Mutations in a nanobody directed at an Actinomyces nucleotidyltransferase domain

Target, a nucleotidyltransferase domain from Actinomyces: MTTSATAPSEPVLGPLGLRLRSHRDEVRAYLTGFHMSNVRVFGSTSRGSDRETSDIDLLVQADRAPSLFTLARAERGLQTLLGAPVDIVPDDAIRPDLREQILSEAVPL

Starting binder, a nanobody (VHH): QVQLQESGGGLVQAGGSLRLSCAVSGIIFSSTRLYWYRQAPGKQRELVAIINRYGFEAYADSAKGRFTISRDNTKNTVYLQMDNLKPEDTAVYYCNANPGLNSYWGQGTQVTVSS

Folding the sequences together gives this model.
């Protein structure tokens, strides 16, 4: 009897999801230096449908709205670390019509 | 074959407004991050505004409250609406698109604000 019907205890990860998981402590530590916490993943990476050419979408809590320079530096540093483009979204800035969808698919890093 | 073409610059009096446009081709526009930079004579190029593919915006302190970045994915165009212009806003304005790990620049458009 095959056991193929059993759902995994964790979501099946694509290539960027696996890379992100292997660097999770580094990503969290890096973002702490920008006062960004509660790091979650959403979009294709959270669903396991990412491809090598995908962007990594991160949802964060920030104590105050980050400056343009802060946001750009954080994204660029993570791009260097992860080898993929990174979009960082503060969780209080999600478009209202997308909030429920994004929050429901977001998973903790 | 990626092309970015800015337009909408010109001479305007202080307190006036301009709308810059940047038409983009050769990339998947809807999935790319878009930026406006500017460079005044004798100064380093500085980032003015960002808009990501989800429509989230961020601005330099000097632009906040006066400038608005927006995108129209049906026209593959990013805009910078500049209101209440000041002489210190005089610069060449560049659009920049970063699809994946690549970075592409337009030729720039001159904005001159007279007092």

The target site combined an acidic patch (Asp55, Asp57, Asp87) with nonpolar surfaces. In the starting binder, Arg33 (CDR1) and Arg53 (CDR2) formed salt bridges with the patch. Binder Tyr54 lay against target Phe42 and Asp57, and binder Phe56 against target Val89 and Ala93. Binder Leu47, Ile50 and Ala58 gathered around target Leu68, while binder Leu101 (CDR3) covered target Gln79, Ala84 and Pro85.

All structures and binding outcomes were predictions, with no experimental measurements behind them. Residues were numbered sequentially, not by an antibody scheme. Each design was made by mutating the current lead, the best binder up to that point.

(1) According to the model, Tyr54→Trp likely enhanced binding. Tryptophan kept tyrosine's packing against target Phe42 and Asp57 and its hydrogen bond to Asp57, and also reached Gly43 and Ile102. The larger ring probably filled this surface more completely. This design became the current lead.

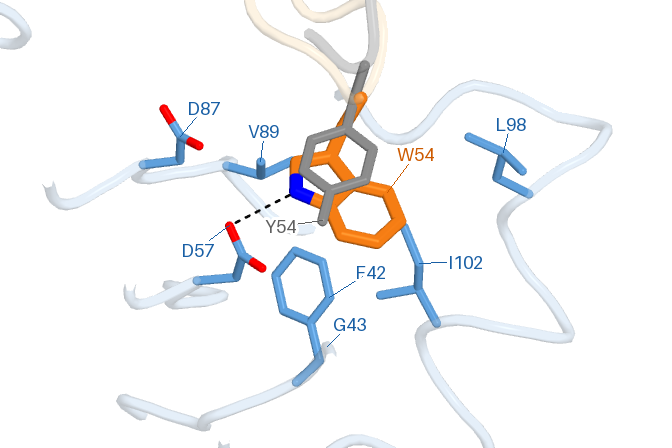
Tyr54→Trp, with the old side chain gray, the new one orange and target residues, including Phe42, Gly43, Asp57 and Ile102, blue. Here and below, any dashes link polar atoms that lie close in one sampled model; some don't hold up in repeat predictions, and the text doesn't count them.

(2) With Phe56→Tyr in place, predicted binding stayed about level. Either ring rested on target Leu71, Pro90 and Ala93, so the added hydroxyl appeared to contribute little. The mutation was not kept.

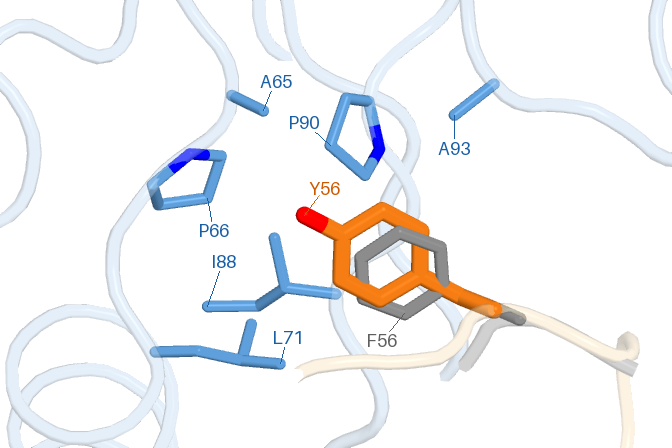
Phe56→Tyr beside target Leu71, Pro90 and Ala93.

(3) Scoring Arg53→Lys suggested better binding to the target. In the current lead, arginine paired with target Asp55, Asp57 and Asp87, whereas lysine paired only with the first two. The contacts alone did not explain the gain. Lys53 was carried forward.

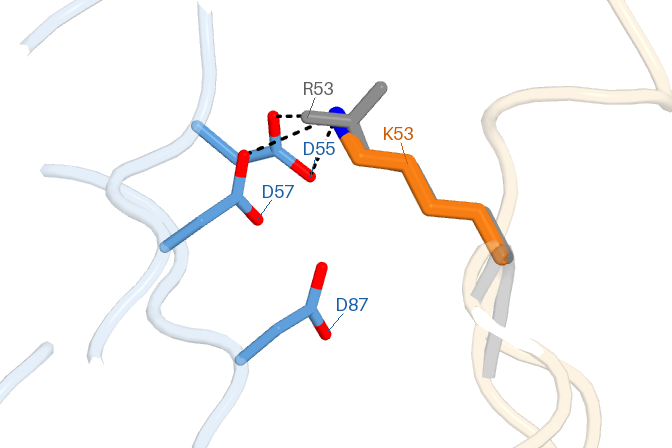
Arg53→Lys beside target Asp55, Asp57 and Asp87.

(4) The model indicated that Arg33→Gln, Gly55→Pro and Leu101→Tyr together likely diminished binding greatly. Previously, Arg33 had paired with target Asp55 and Asp87, Gly55 had grazed target Arg95, and Leu101 had covered the patch around target Pro85. The mutant could not be placed reliably. Lost charge, a constrained CDR2 backbone or extra bulk could each have contributed, and the design was dropped.

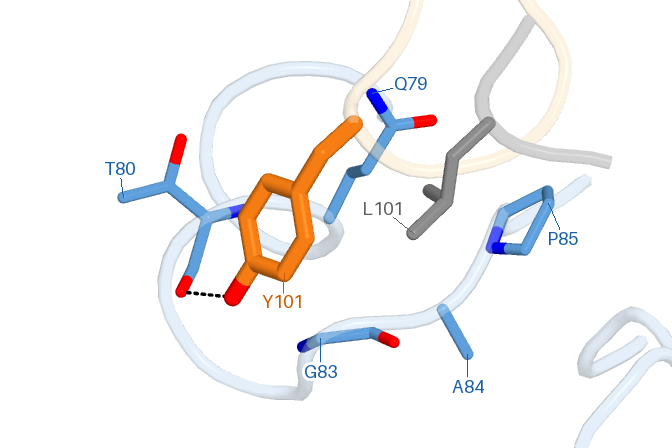
Leu101→Tyr beside target Gln79, Ala84 and Pro85.

(5) With Phe56→Tyr and Asn98→Glu, computed binding remained about the same. Tyr56 preserved the ring contacts, and Glu98 in CDR3 formed a salt bridge with target Arg76, where asparagine had lacked a steady partner. Binder Trp54, however, lost contact with target Gly43. These changes may have been minor or offsetting, and the current lead stood.

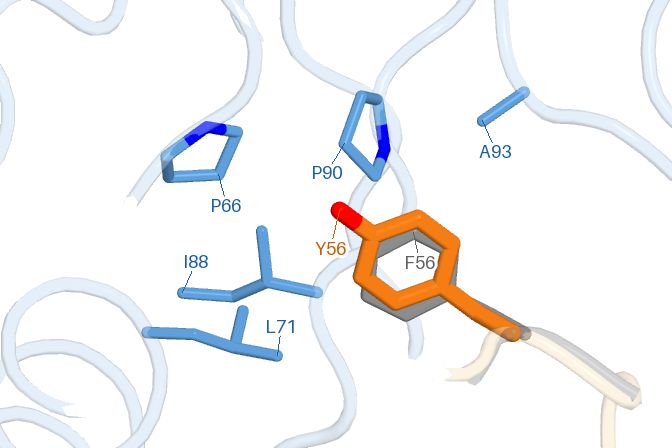
Phe56→Tyr beside target Pro66, Leu71, Pro90 and Ala93.

(6) Scoring Asn98→Glu alone suggested essentially unchanged binding. Neither side chain engaged the target consistently, although binder Arg33 gained a hydrogen bond to the backbone of target Val86. The bridge to target Arg76 thus appeared unreliable, and the mutation was set aside.

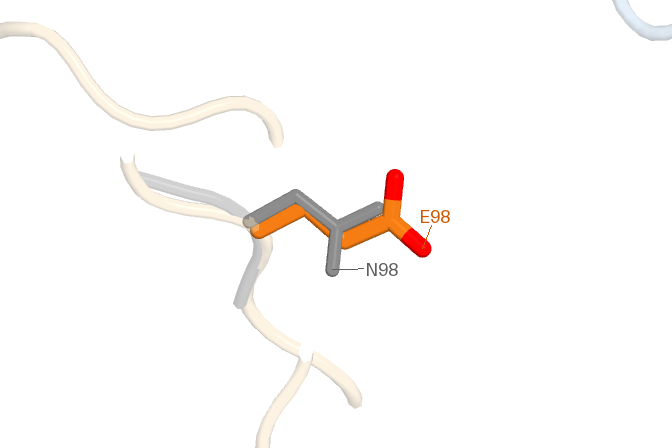
Asn98→Glu, with no target residue close enough to be drawn.

(7) By the model's estimate, Arg33→Ala with Leu101→Phe likely weakened binding severely. No dependable complex emerged. Alanine could not have maintained the salt bridges to target Asp55 and Asp87, and phenylalanine may have fitted poorly near target Pro85, but the effects were not separated. Neither mutation was retained.

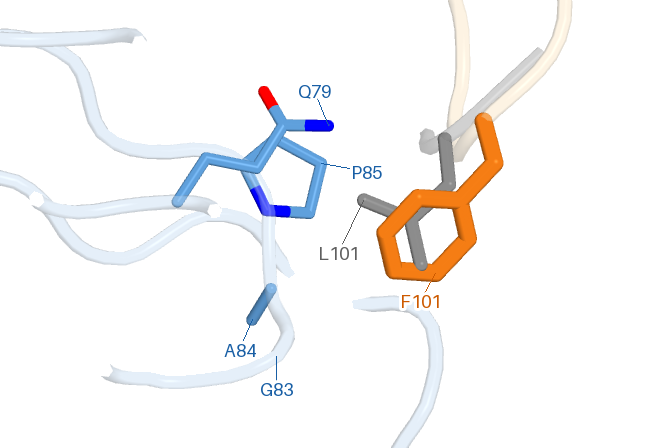
Leu101→Phe beside target Gln79, Ala84 and Pro85.

(8) With Trp54→Asn in place, predicted binding fell sharply. Tryptophan had spanned target Phe42, Gly43, Asp57, Val89 and Ile102, whereas the mutant's placement was uncertain. A small polar amide probably could not cover this broad, largely nonpolar surface. Trp54 stayed.

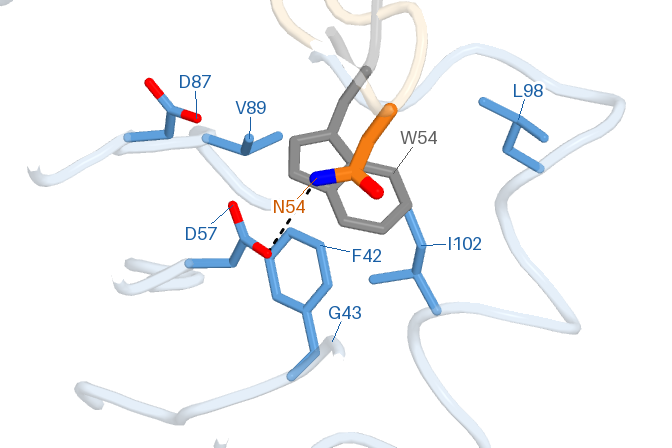
Trp54→Asn beside target Phe42, Asp57, Val89 and Ile102.

(9) Scoring Arg33→Lys, Phe56→Tyr and Ala58→Val together suggested better binding. Lys33 kept the bridge to target Asp87, exchanged Asp55 for Glu75, and hydrogen-bonded to the Val86 backbone. Val58 added target Leu71 to alanine's contact with Leu68, while Tyr56 packed as phenylalanine had. Because Phe56→Tyr had been neutral alone, the gain probably arose at position 33, position 58 or both. All three mutations entered the current lead.

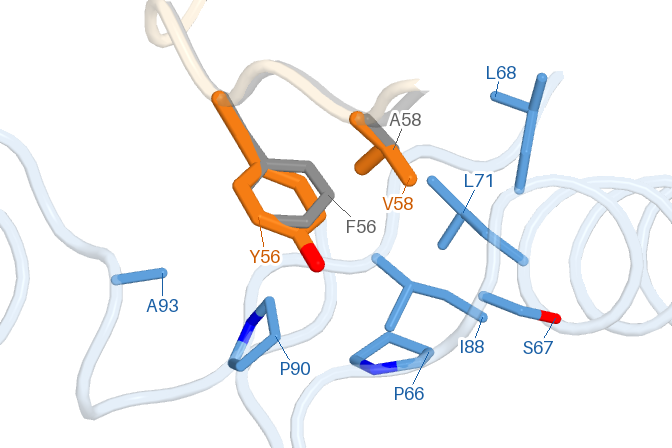
Phe56→Tyr and Ala58→Val beside target Leu68, Leu71, Pro90 and Ala93.

(10) According to the model, Lys33→Ala likely diminished binding. Alanine gave up the salt bridges to target Glu75 and Asp87 and the hydrogen bond to Val86, leaving no stable contact. This implied that a long, positively charged side chain mattered here, and Lys33 was kept.

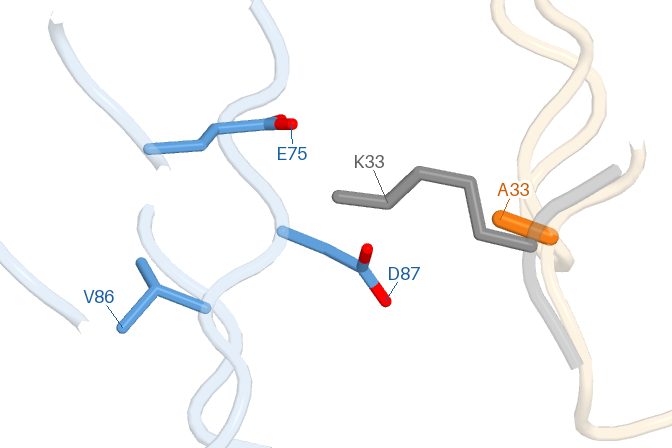
Lys33→Ala beside target Glu75, Val86 and Asp87.

(11) With Tyr56→Glu, expected binding dropped steeply. The ring had lain on target Leu71, Pro90 and Ala93, and no trustworthy arrangement was found without it. A carboxylate, which is costly to remove from water, presumably suited that nonpolar patch poorly. The design was discarded.

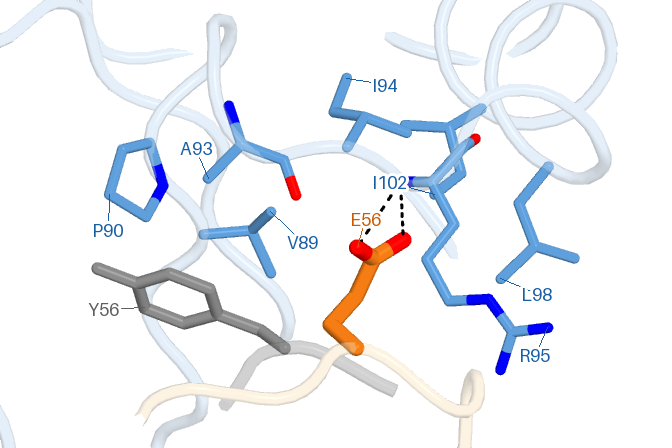
Tyr56→Glu beside target Val89, Pro90, Ala93 and Arg95.

(12) Scoring Lys53→Ser, Tyr56→Leu and Gly100→His suggested far poorer binding. The mutations removed the charge facing target Asp55 and Asp57, replaced the ring on target Pro90, and added bulk where glycine had brushed target Pro85. The resulting complex was uncertain, and no single cause could be assigned. The current lead was unchanged.

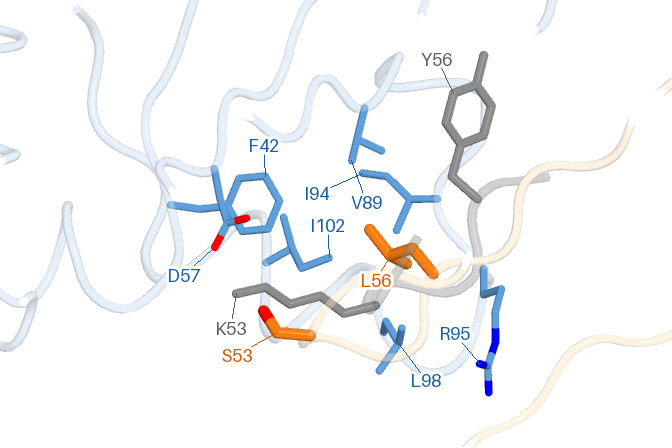
Tyr56→Leu and Lys53→Ser beside target Phe42, Asp57, Val89 and Leu98.

(13) The model indicated that Ser31→Leu, Lys53→Arg and Gly100→Pro likely reduced binding greatly. Binder Ser31 and Gly100 had only skimmed target Asp55 and Pro85, respectively, and the mutant lacked a reliable orientation. Arg53 had earlier paired with the acidic patch, though less favorably than lysine, so leucine's bulk or proline's rigidity may have added to the loss. None was adopted.

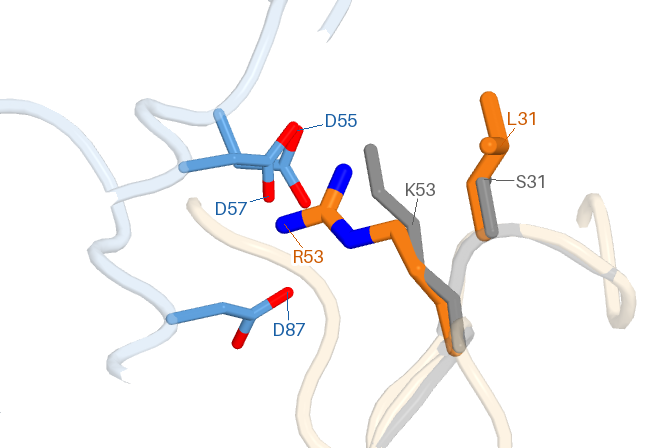
Lys53→Arg and Ser31→Leu, laid onto the earlier design's pose, beside target Asp55, Asp57 and Asp87.

(14) With Gly55→Ile in place, modelled binding fell. Isoleucine packed against target Arg95, which glycine had scarcely reached, so the contacts did not explain the loss. The CDR2 loop may have favored a backbone shape more accessible to glycine, which was retained.

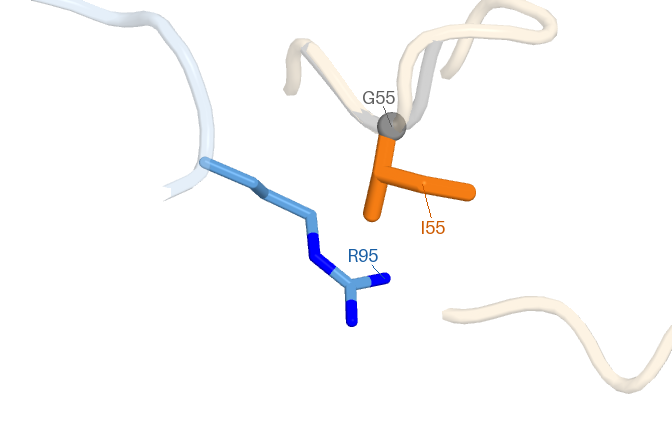
Gly55→Ile beside target Arg95.

(15) Scoring Leu101→Val suggested poorer binding. Leucine had sat against target Gln79, Ala84 and Pro85, whereas valine made only glancing contact with Gln79, Gly83 and Pro85. The shorter side chain apparently lacked the reach, and Leu101 stayed.

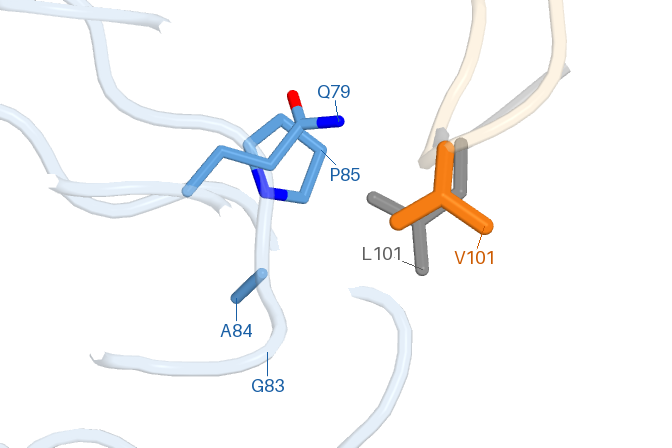
Leu101→Val beside target Gln79, Gly83, Ala84 and Pro85.

(16) By the model's estimate, Ile50→Arg, Trp54→Tyr and Gly100→Lys likely weakened binding. Arg50 traded packing on target Leu68 for contact with Leu71 and a salt bridge to Glu75. Tyr54 held target Phe42 and Asp57 and gained Leu98, but lost Gly43, Val89 and Ile102. Lys100, replacing a light touch on target Pro85, hydrogen-bonded to the target Thr53 backbone, and binder Lys53 gained a bridge to target Asp87. The new polar contacts seemingly failed to repay the lost packing, and the design was dropped.

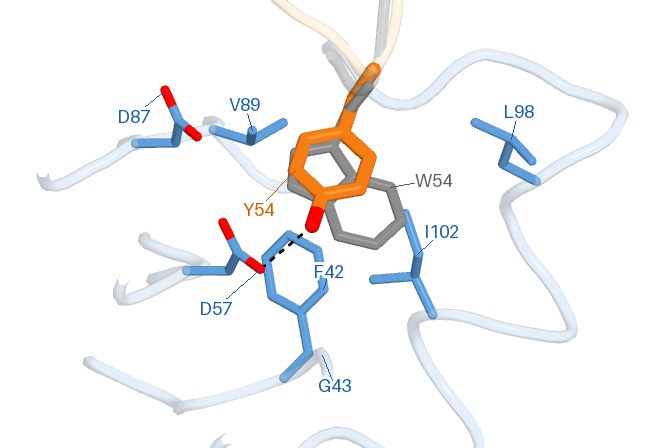
Trp54→Tyr beside target Phe42, Asp57, Leu98 and Ile102.

(17) With Trp54→Arg, predicted binding declined drastically. No credible complex was obtained. Although target Asp57 offered an opposite charge, flexible arginine probably could not replace the broad ring against target Phe42, Val89 and Ile102. Trp54 was kept.

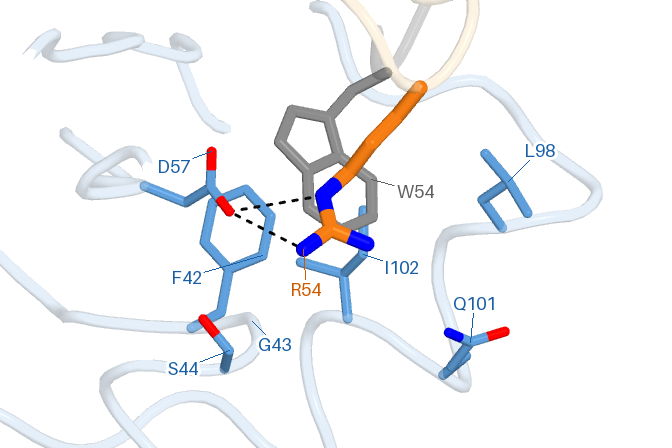
Trp54→Arg beside target Phe42, Gly43, Asp57 and Ile102.

(18) Scoring Val58→Asn with Asn98→Glu suggested better binding. Asn58 preserved valine's packing on target Leu68 and Leu71 and added a hydrogen bond to the Pro66 backbone. Position 98, previously unengaged, formed a salt bridge with target Arg76. The earlier neutrality of Asn98→Glu pointed toward Asn58, but neither mutation was tested alone in this background. Both were carried forward.

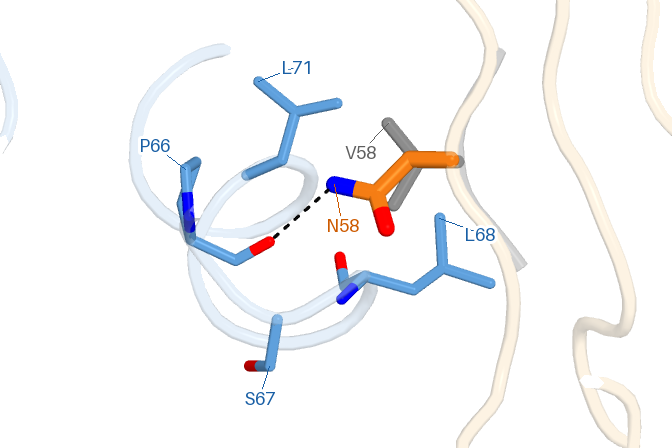
Val58→Asn beside target Pro66, Ser67, Leu68 and Leu71.

Design 18 was the best overall, with a confidently modelled interface and far better predicted binding than the starting nanobody. It carried Arg33→Lys, Arg53→Lys, Tyr54→Trp, Phe56→Tyr, Ala58→Asn and Asn98→Glu.

Final sequence: QVQLQESGGGLVQAGGSLRLSCAVSGIIFSSTKLYWYRQAPGKQRELVAIINKWGYENYADSAKGRFTISRDNTKNTVYLQMDNLKPEDTAVYYCNAEPGLNSYWGQGTQVTVSS

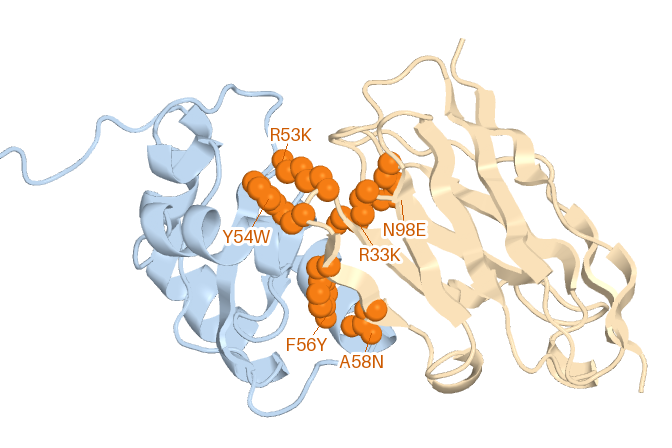
The final complex, with the target pale blue, the binder pale orange and the side chains that differ from the start as orange spheres.

Overall, the predictions favored positive charge facing the target's acidic residues, supported by close nonpolar packing. Lysine suited binder position 33, opposite target Glu75 and Asp87, and position 53, opposite target Asp55 and Asp57. Tryptophan was the best residue tried at binder position 54, and either phenylalanine or tyrosine served at 56. Binder Leu47 and Ile50 covered target Leu68, and binder Leu101 had the length to reach the patch around target Pro85. Binder Asn58, which both packed and hydrogen-bonded, was favored in combination with Glu98.

The predictions disfavored removing the charge at binder position 33, replacing the rings at 54 or 56 with nonaromatic polar or charged residues, enlarging Gly55 and shortening Leu101. Every design that replaced Gly100 also fared worse, though always alongside other mutations. Additional contacts did not by themselves ensure better predicted binding, particularly when existing packing was given up.